Side chain swaps in a nanobody against a tail fiber protein

The target is a tail fiber protein from Pseudomonadota, or possibly one domain of it.

Target sequence: MQSIETHETNPSVDDNSVTLDTPISRGKTTINTLNLRKPQSGELRGVQLIELLNMDVATLIKILPRITSPSITAPEAAGMDPADLLACGSKISAFLLQKSVKTDVCLVA

The site was largely helical and took in target residues from Leu49 to Val57 and from Leu86 to Leu107. All structures and outcomes here were computed, and none was tested experimentally.

Starting nanobody: QLQLVESGGGLVQAGGSMRLSCAASRNAHIVIMGWHRQAPGKQRELVAKIQGLLALYADSVKGRFTISRDNTKNTVYLQMNSLKVEDTAVYYCAALAWDDRRTYWGQGTQVTVSS

Structure prediction before any mutation:
Amino acid sequence: MQSIETHETNPSVDDNSVTLDTPISRGKTTINTLNLRKPQSGELRGVQLIELLNMDVATLIKILPRITSPSITAPEAAGMDPADLLACGSKISAFLLQKSVKTDVCLVA
Amino acid sequence: QLQLVESGGGLVQAGGSMRLSCAASRNAHIVIMGWHRQAPGKQRELVAKIQGLLALYADSVKGRFTISRDNTKNTVYLQMNSLKVEDTAVYYCAALAWDDRRTYWGQGTQVTVSS
Repeated sequence: MQSIETHETNPSVDDNSVTLDTPISRGKTTINTLNLRKPQSGELRGVQLIELLNMDVATLIKILPRITSPSITAPEAAGMDPADLLACGSKISAFLLQKSVKTDVCLVA
Repeated sequence: QLQLVESGGGLVQAGGSMRLSCAASRNAHIVIMGWHRQAPGKQRELVAKIQGLLALYADSVKGRFTISRDNTKNTVYLQMNSLKVEDTAVYYCAALAWDDRRTYWGQGTQVTVSS
């Protein structure tokens, strides 16, 4: 049984989603939640992993259009609330560090 | 080889405050620093981490603990306020050093909160 009280503390089954503190407006509709998927190697073109791990804003803006559902644009990513953008960065870090770095630390609690 | 040196632990009364420090022996492009704790008979758990501009906290410490980092000194801090007996544990510093592609751990510092 999952912990039902903390989405941000047990992100396993639906852990690829980010509920936005500041929803993205698209005219009559809003995006309240972004689903992130693990990037394919080609989707990392032009992206350095250390920049993603350091939460580099320009790098996050570049990669988010490639891996979000609903797919957001670069201008939309650039306009995101910083806290929401960093939440996305945390999820992306988790995708990319699982088996590529030998570590005893749980980098994503 | 990277060494992490924790300081600042000890005994404190419930409701009190304490600040932990952890210094890394060299700059190794440390991308994540954080604090974990382990109480007797329990698994080690994340308390807080800092990664670029992101600071994340365990639910049990949100609003009471603050993590900060001084990159010029390769040092991470944990300010612990409103301490509870349940915060009693050995606190470990951890750092992911990108140059080494490794996570390093400090030796741990005991924090004991008395009622």

Numbering runs sequentially along each chain, without an antibody scheme. In the binder's CDR1 loop, His29, Val31 and Ile32 initially lay against target Ile50, Leu53 and Leu107, respectively. In CDR2, Lys49 and Gln51 supplied hydrogen bonds, while binder Leu53 and Leu54 together covered target Met55, Leu86 and Ser90. In CDR3, Leu96 met target Leu107, and Trp98 rested on target Leu49, Ile50 and Leu53. A script chose the binder swaps, and each round was compared with the baseline, the best design up to then.

Round 1 changed Gly52 to Ser and Arg101 to Phe, and predicted affinity fell sharply. Gly52 had grazed target Asn54, and Arg101 had grazed target Val101 and Lys102. The variant could not be placed reliably on the target. Glycine may have allowed a tight fit or a particular turn in CDR2, but either swap could have been responsible.

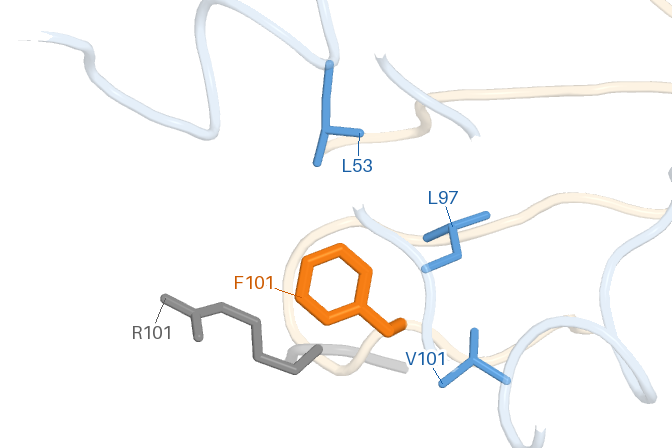
Arg101 to Phe near target Leu53, Leu97 and Val101, with the old side chain gray, the new one orange and target residues blue. Each close-up shows one of several predicted models, with close polar atoms joined by dashes; the text follows the consensus of the predictions, so the two can differ.

In round 2, Ile32 to Asp was predicted to weaken binding greatly. The isoleucine had packed against target Leu107, and with aspartate no dependable binding arrangement emerged. A likely reason is the cost of stripping water from a charged group to set it beside a hydrocarbon side chain.

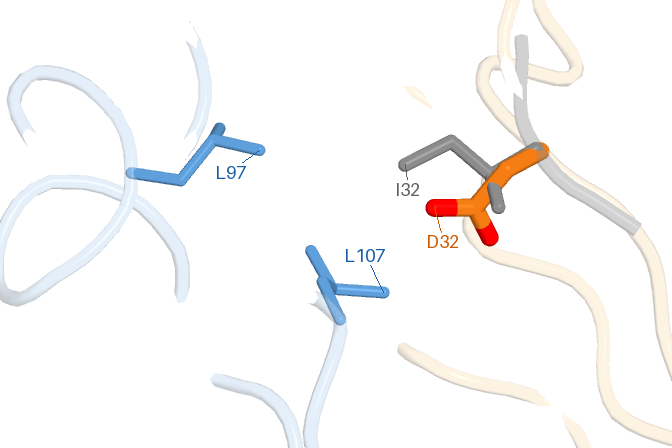
Ile32 to Asp, overlaid on the earlier pose, with target Leu97 and Leu107.

Round 3 combined Ile32 to Leu with Thr103 to Tyr, and predicted binding was far weaker. Ile32 had touched target Leu107, whereas binder Thr103 had no consistent partner, and the new complex was too uncertain to read. Leucine's different branching or tyrosine's bulk may have spoiled the fit.

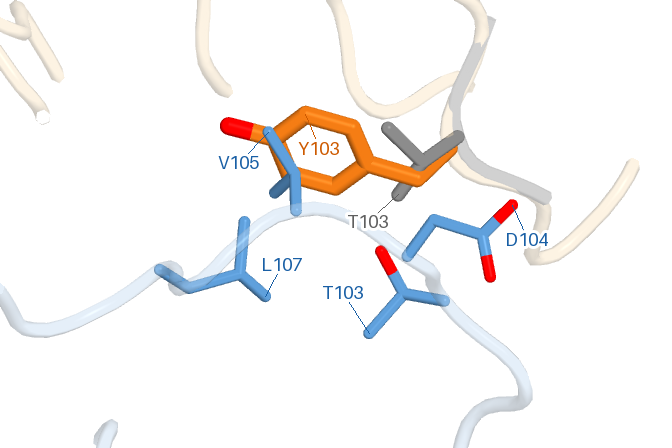
Binder Thr103 to Tyr, overlaid on the earlier pose, with target Thr103, Asp104, Val105 and Leu107.

With His29 to Asn and Leu56 to Glu in round 4, the nanobody was predicted to bind more tightly. Asn29 lay on target Ile50 as the histidine had, and Glu56, like the leucine, only brushed target Ser90. Binder Leu54 lost its packing on that serine. These contacts do not explain the gain, although glutamate may suit a position open to water. Both swaps entered the baseline.

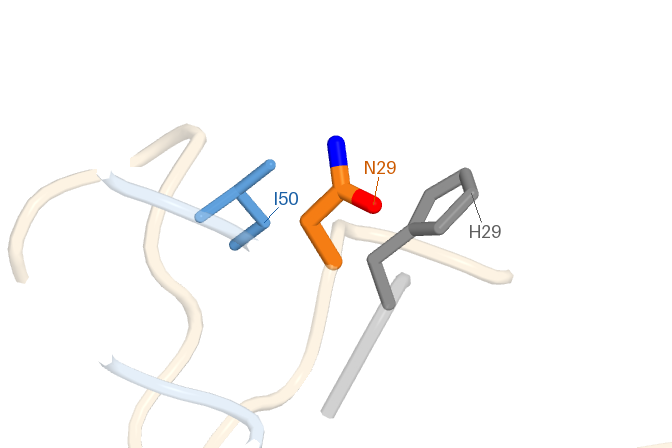
His29 to Asn beside target Ile50.

Round 5 tried Gly52 to Lys and Leu96 to Phe, which were predicted to diminish binding severely. In the updated baseline, Gly52 skimmed target Asn54 and Met55, and binder Leu96 sat among target Leu97, Val101 and Val105. The variant had no trustworthy placement. Both replacements of Gly52 had now accompanied large losses, suggesting little room there, though neither was tested alone.

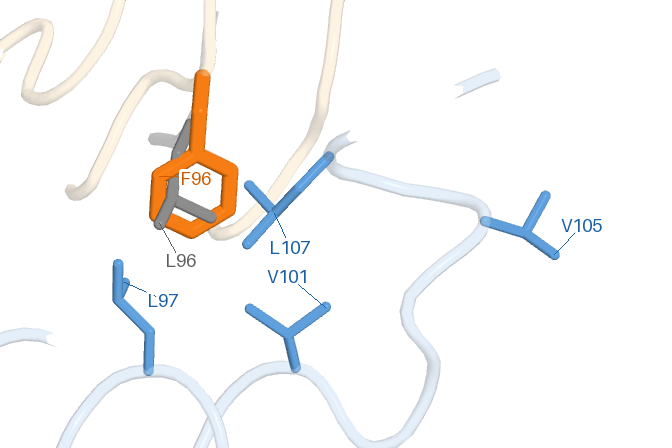
Binder Leu96 to Phe with target Leu97, Val101, Val105 and Leu107.

Ile30 to Tyr and Leu53 to Phe came in round 6, and predicted affinity fell. Ile30 had made only glancing contact with target Asn54, while binder Leu53 had leaned on target Leu86. Where the new rings would sit remained uncertain. One or both may have been too bulky for positions that had held aliphatic side chains.

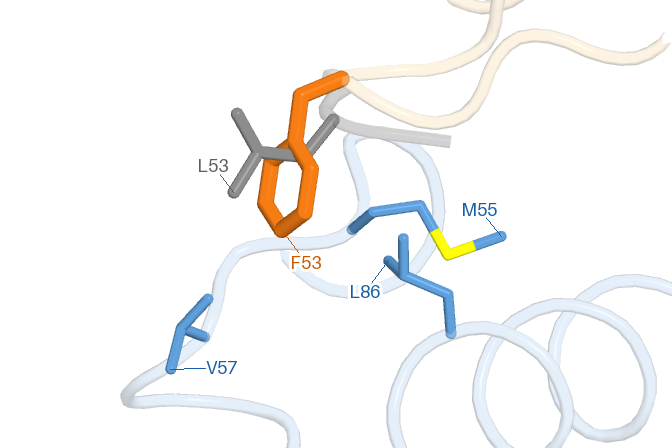
Binder Leu53 to Phe with target Met55, Val57 and Leu86.

Round 7 swapped Trp98 to Val, and the design was predicted to bind more weakly. The tryptophan had spanned target Ile50, Leu53 and Leu97, and no reliable complex emerged without it. Valine is hydrophobic too, but was probably too short to cover this patch.

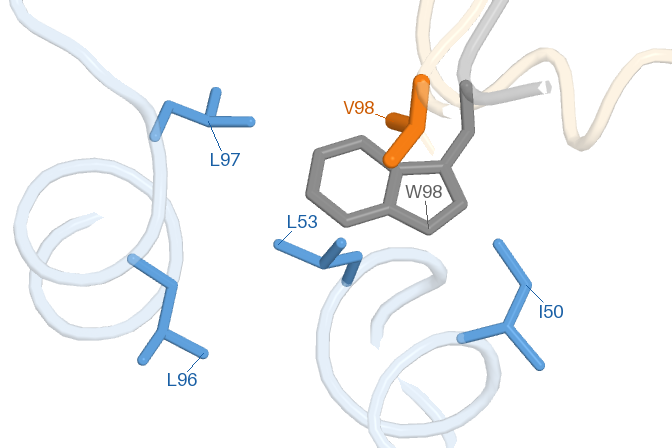
Trp98 to Val with target Ile50, Leu53, Leu96 and Leu97.

In round 8, Trp98 to Phe left predicted binding about the same. Phenylalanine kept the contacts with target Ile50 and Leu53 and met target Leu49 in place of Leu97. Set beside the valine result, this suggested that a broad, flat ring mattered more than tryptophan's ring nitrogen. The baseline kept Trp98.

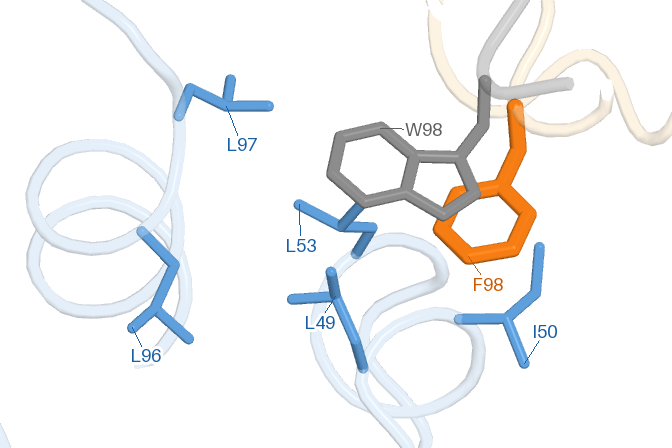
Trp98 to Phe with target Leu49, Ile50, Leu53, Leu96 and Leu97.

Round 9 changed Ala94 to Met, which was predicted to strengthen binding. At the base of CDR3, alanine had scarcely reached target Val108, whereas methionine packed against target Val105. The nanobody also shifted on the target: its Ile32 gained contact with Val105, and its framework His36 packed against target Asp104 and hydrogen bonded to that residue's backbone. The benefit may have come from this reseating as well as from the longer side chain's own contact. Met94 was carried forward.

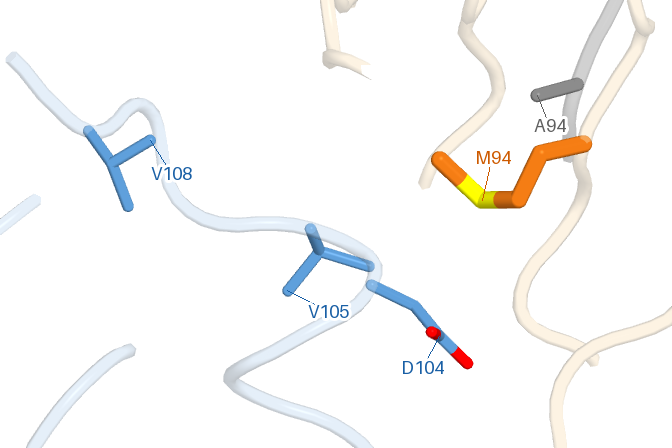
Ala94 to Met with target Asp104, Val105 and Val108.

Round 10 paired Gln51 to Leu with Tyr57 to Phe, and predicted affinity fell steeply. Gln51 had hydrogen bonded to the backbone of target Leu53 and to target Ser93, while lying against target Leu53 and Met55. Tyr57 had hardly touched target Leu107. The variant gave no credible pose. Leucine's side chain cannot form those hydrogen bonds, which makes it the likelier cause, though the swaps were not separated.

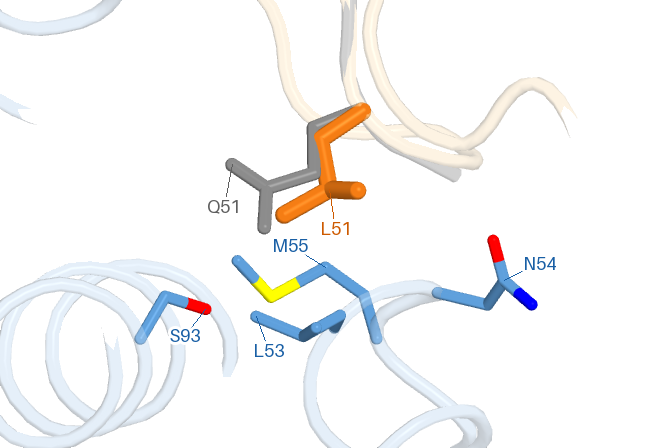
Gln51 to Leu, overlaid on the earlier pose, with target Leu53, Asn54, Met55 and Ser93.

After Val31 to Ser in round 11, predicted binding was weaker. Valine had pressed on target Leu53, but serine merely skirted target Ile50, Leu53 and Asn54. Packing was also lost between binder Asn29 and target Ile50, binder Gln51 and target Leu53, and binder Leu53 and target Leu86. This small hydrophobic contact apparently helped hold both CDR1 and CDR2 against the target.

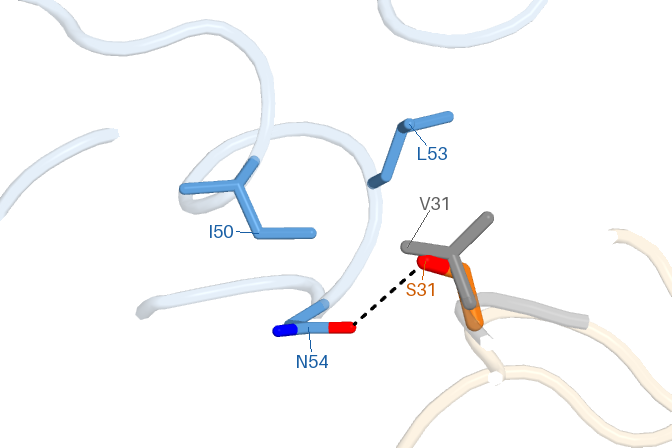
Val31 to Ser with target Ile50, Leu53 and Asn54.

Round 12 brought Met94 to Ile and Leu96 to Trp, together predicted to boost binding. Position 94 moved its packing from target Val105 to Asp104. Binder Leu96 had touched target Val101 and Val105, whereas tryptophan stretched across target Leu53, Leu97 and Val101. Binder Val31 gained contact with target Asn54, and binder Thr103 lost a hydrogen bond to target Asp104. The large ring plausibly helped by bridging two hydrophobic parts of the site, but the credit belongs to the pair, and both joined the baseline.

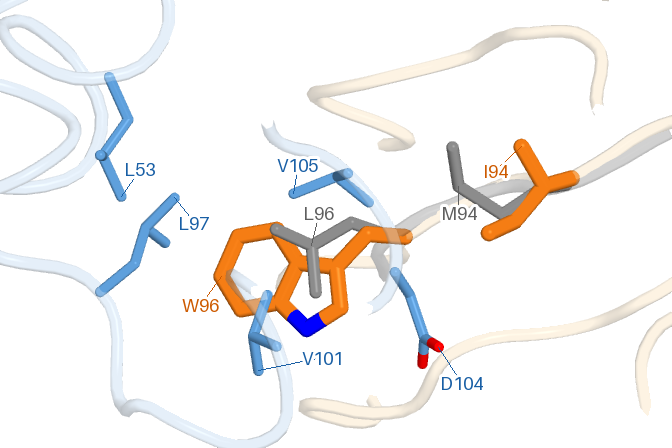
Binder Leu96 to Trp and Met94 to Ile with target Leu53, Leu97, Val101, Asp104 and Val105.

In round 13, Ile32 to Glu gave a design predicted to bind far more weakly. Ile32 had by then settled on target Val105, and the glutamate variant could not be positioned with confidence. As with aspartate, a negative charge seemed poorly suited to this nonpolar surface, even on a longer side chain.

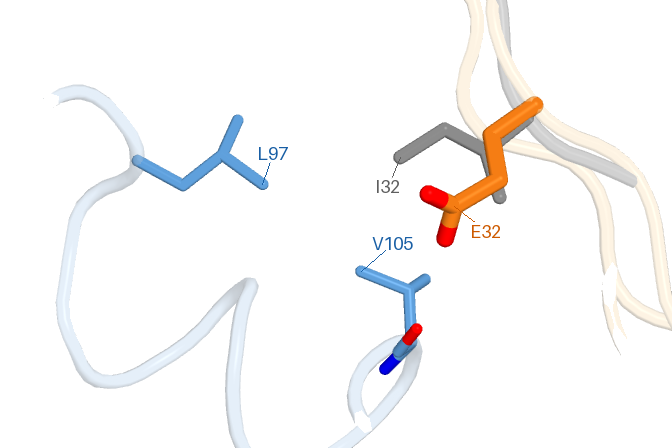
Ile32 to Glu, overlaid on the earlier pose, with target Leu97 and Val105.

Round 14 swapped Gln51 to Tyr and Trp98 to Ile, and predicted affinity dropped a long way. Gln51 had held its hydrogen bonds to target Leu53 and Ser93, and Trp98 had covered target Ile50 and Leu53. The new contacts could not be established. Tyrosine probably could not mimic the amide's geometry, and isoleucine offered no ring, so either or both may have contributed.

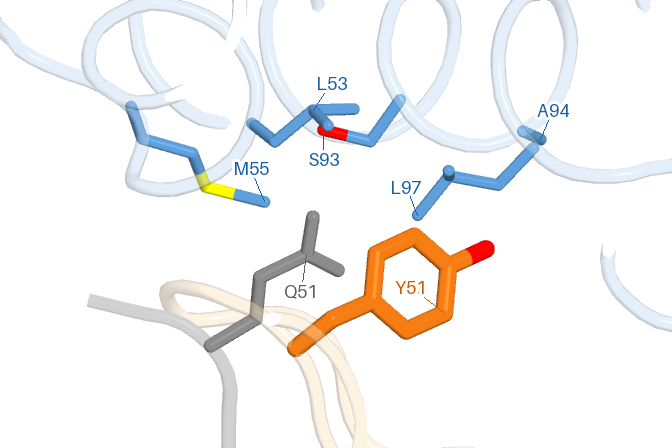
Gln51 to Tyr with target Leu53, Met55, Ser93, Ala94 and Leu97.

Trp98 to Met, in round 15, was predicted to weaken binding. Methionine kept the contact with target Ile50 and picked up target Leu49, but gave up target Leu53. Both aromatic residues had reached that leucine, so a slim, flexible chain was probably a poorer cover for the patch.

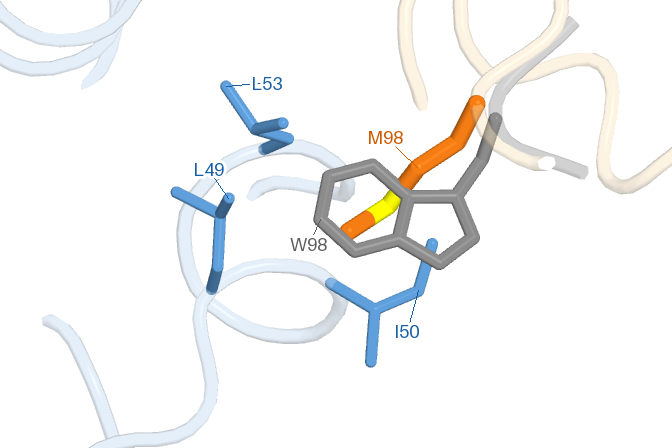
Trp98 to Met with target Leu49, Ile50 and Leu53.

Round 16 changed Arg102 to Thr, and predicted affinity was essentially unchanged. Neither side chain at this CDR3 position made lasting contact with the target, which may be why losing the charge mattered so little. The baseline retained arginine.

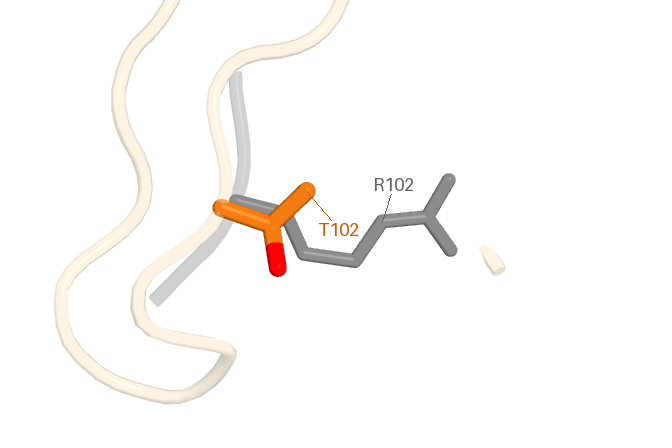
Arg102 to Thr, with no target residue close enough to draw.

The best design overall came from round 12 and differed from the start by His29 to Asn, Leu56 to Glu, Ala94 to Ile and Leu96 to Trp. It was predicted to bind far more tightly than the starting nanobody, with moderate confidence in the modelled interface.

Final sequence: QLQLVESGGGLVQAGGSMRLSCAASRNANIVIMGWHRQAPGKQRELVAKIQGLLAEYADSVKGRFTISRDNTKNTVYLQMNSLKVEDTAVYYCIAWAWDDRRTYWGQGTQVTVSS

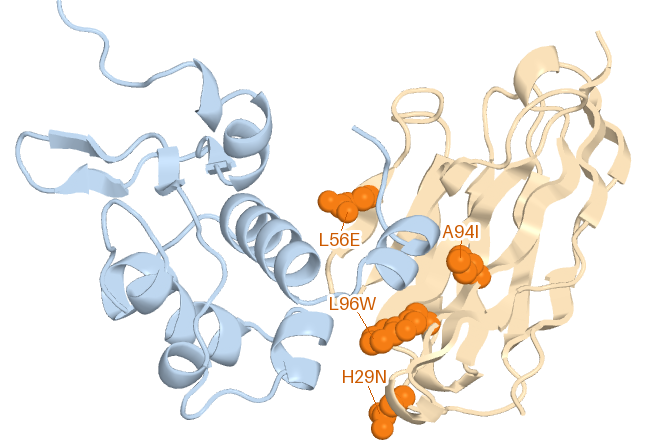
The whole final complex, with the target pale blue, the binder pale orange and side chains that differ from the start as orange spheres.

Taken together, the predictions favored broad hydrophobic cover of target Ile50, Leu53, Leu97, Val101 and Val105. On the binder, that meant Trp or Phe at 98, Trp96 paired with Ile94, and compact nonpolar residues at Val31 and Ile32. Binder Leu53 and Leu54 extended the cover to target Met55 and Leu86.

The favored design also placed polar groups where the target offered hydrogen bonds. Binder Gln51 engaged target Ser93 and the backbone of target Leu53, while binder His36 and Lys49 reached the backbone of target Asp104 and Val105, respectively. Binder Glu56, which arrived with Asn29, bonded to target Ser90 in the final model.

The clearest things to avoid, by these predictions, were an acidic residue at binder position 32, serine at 31, and valine or methionine at 98. Replacing binder Gly52 or Gln51, or adding rings at 30 and 53, also looked unfavorable, although that evidence came only from paired swaps.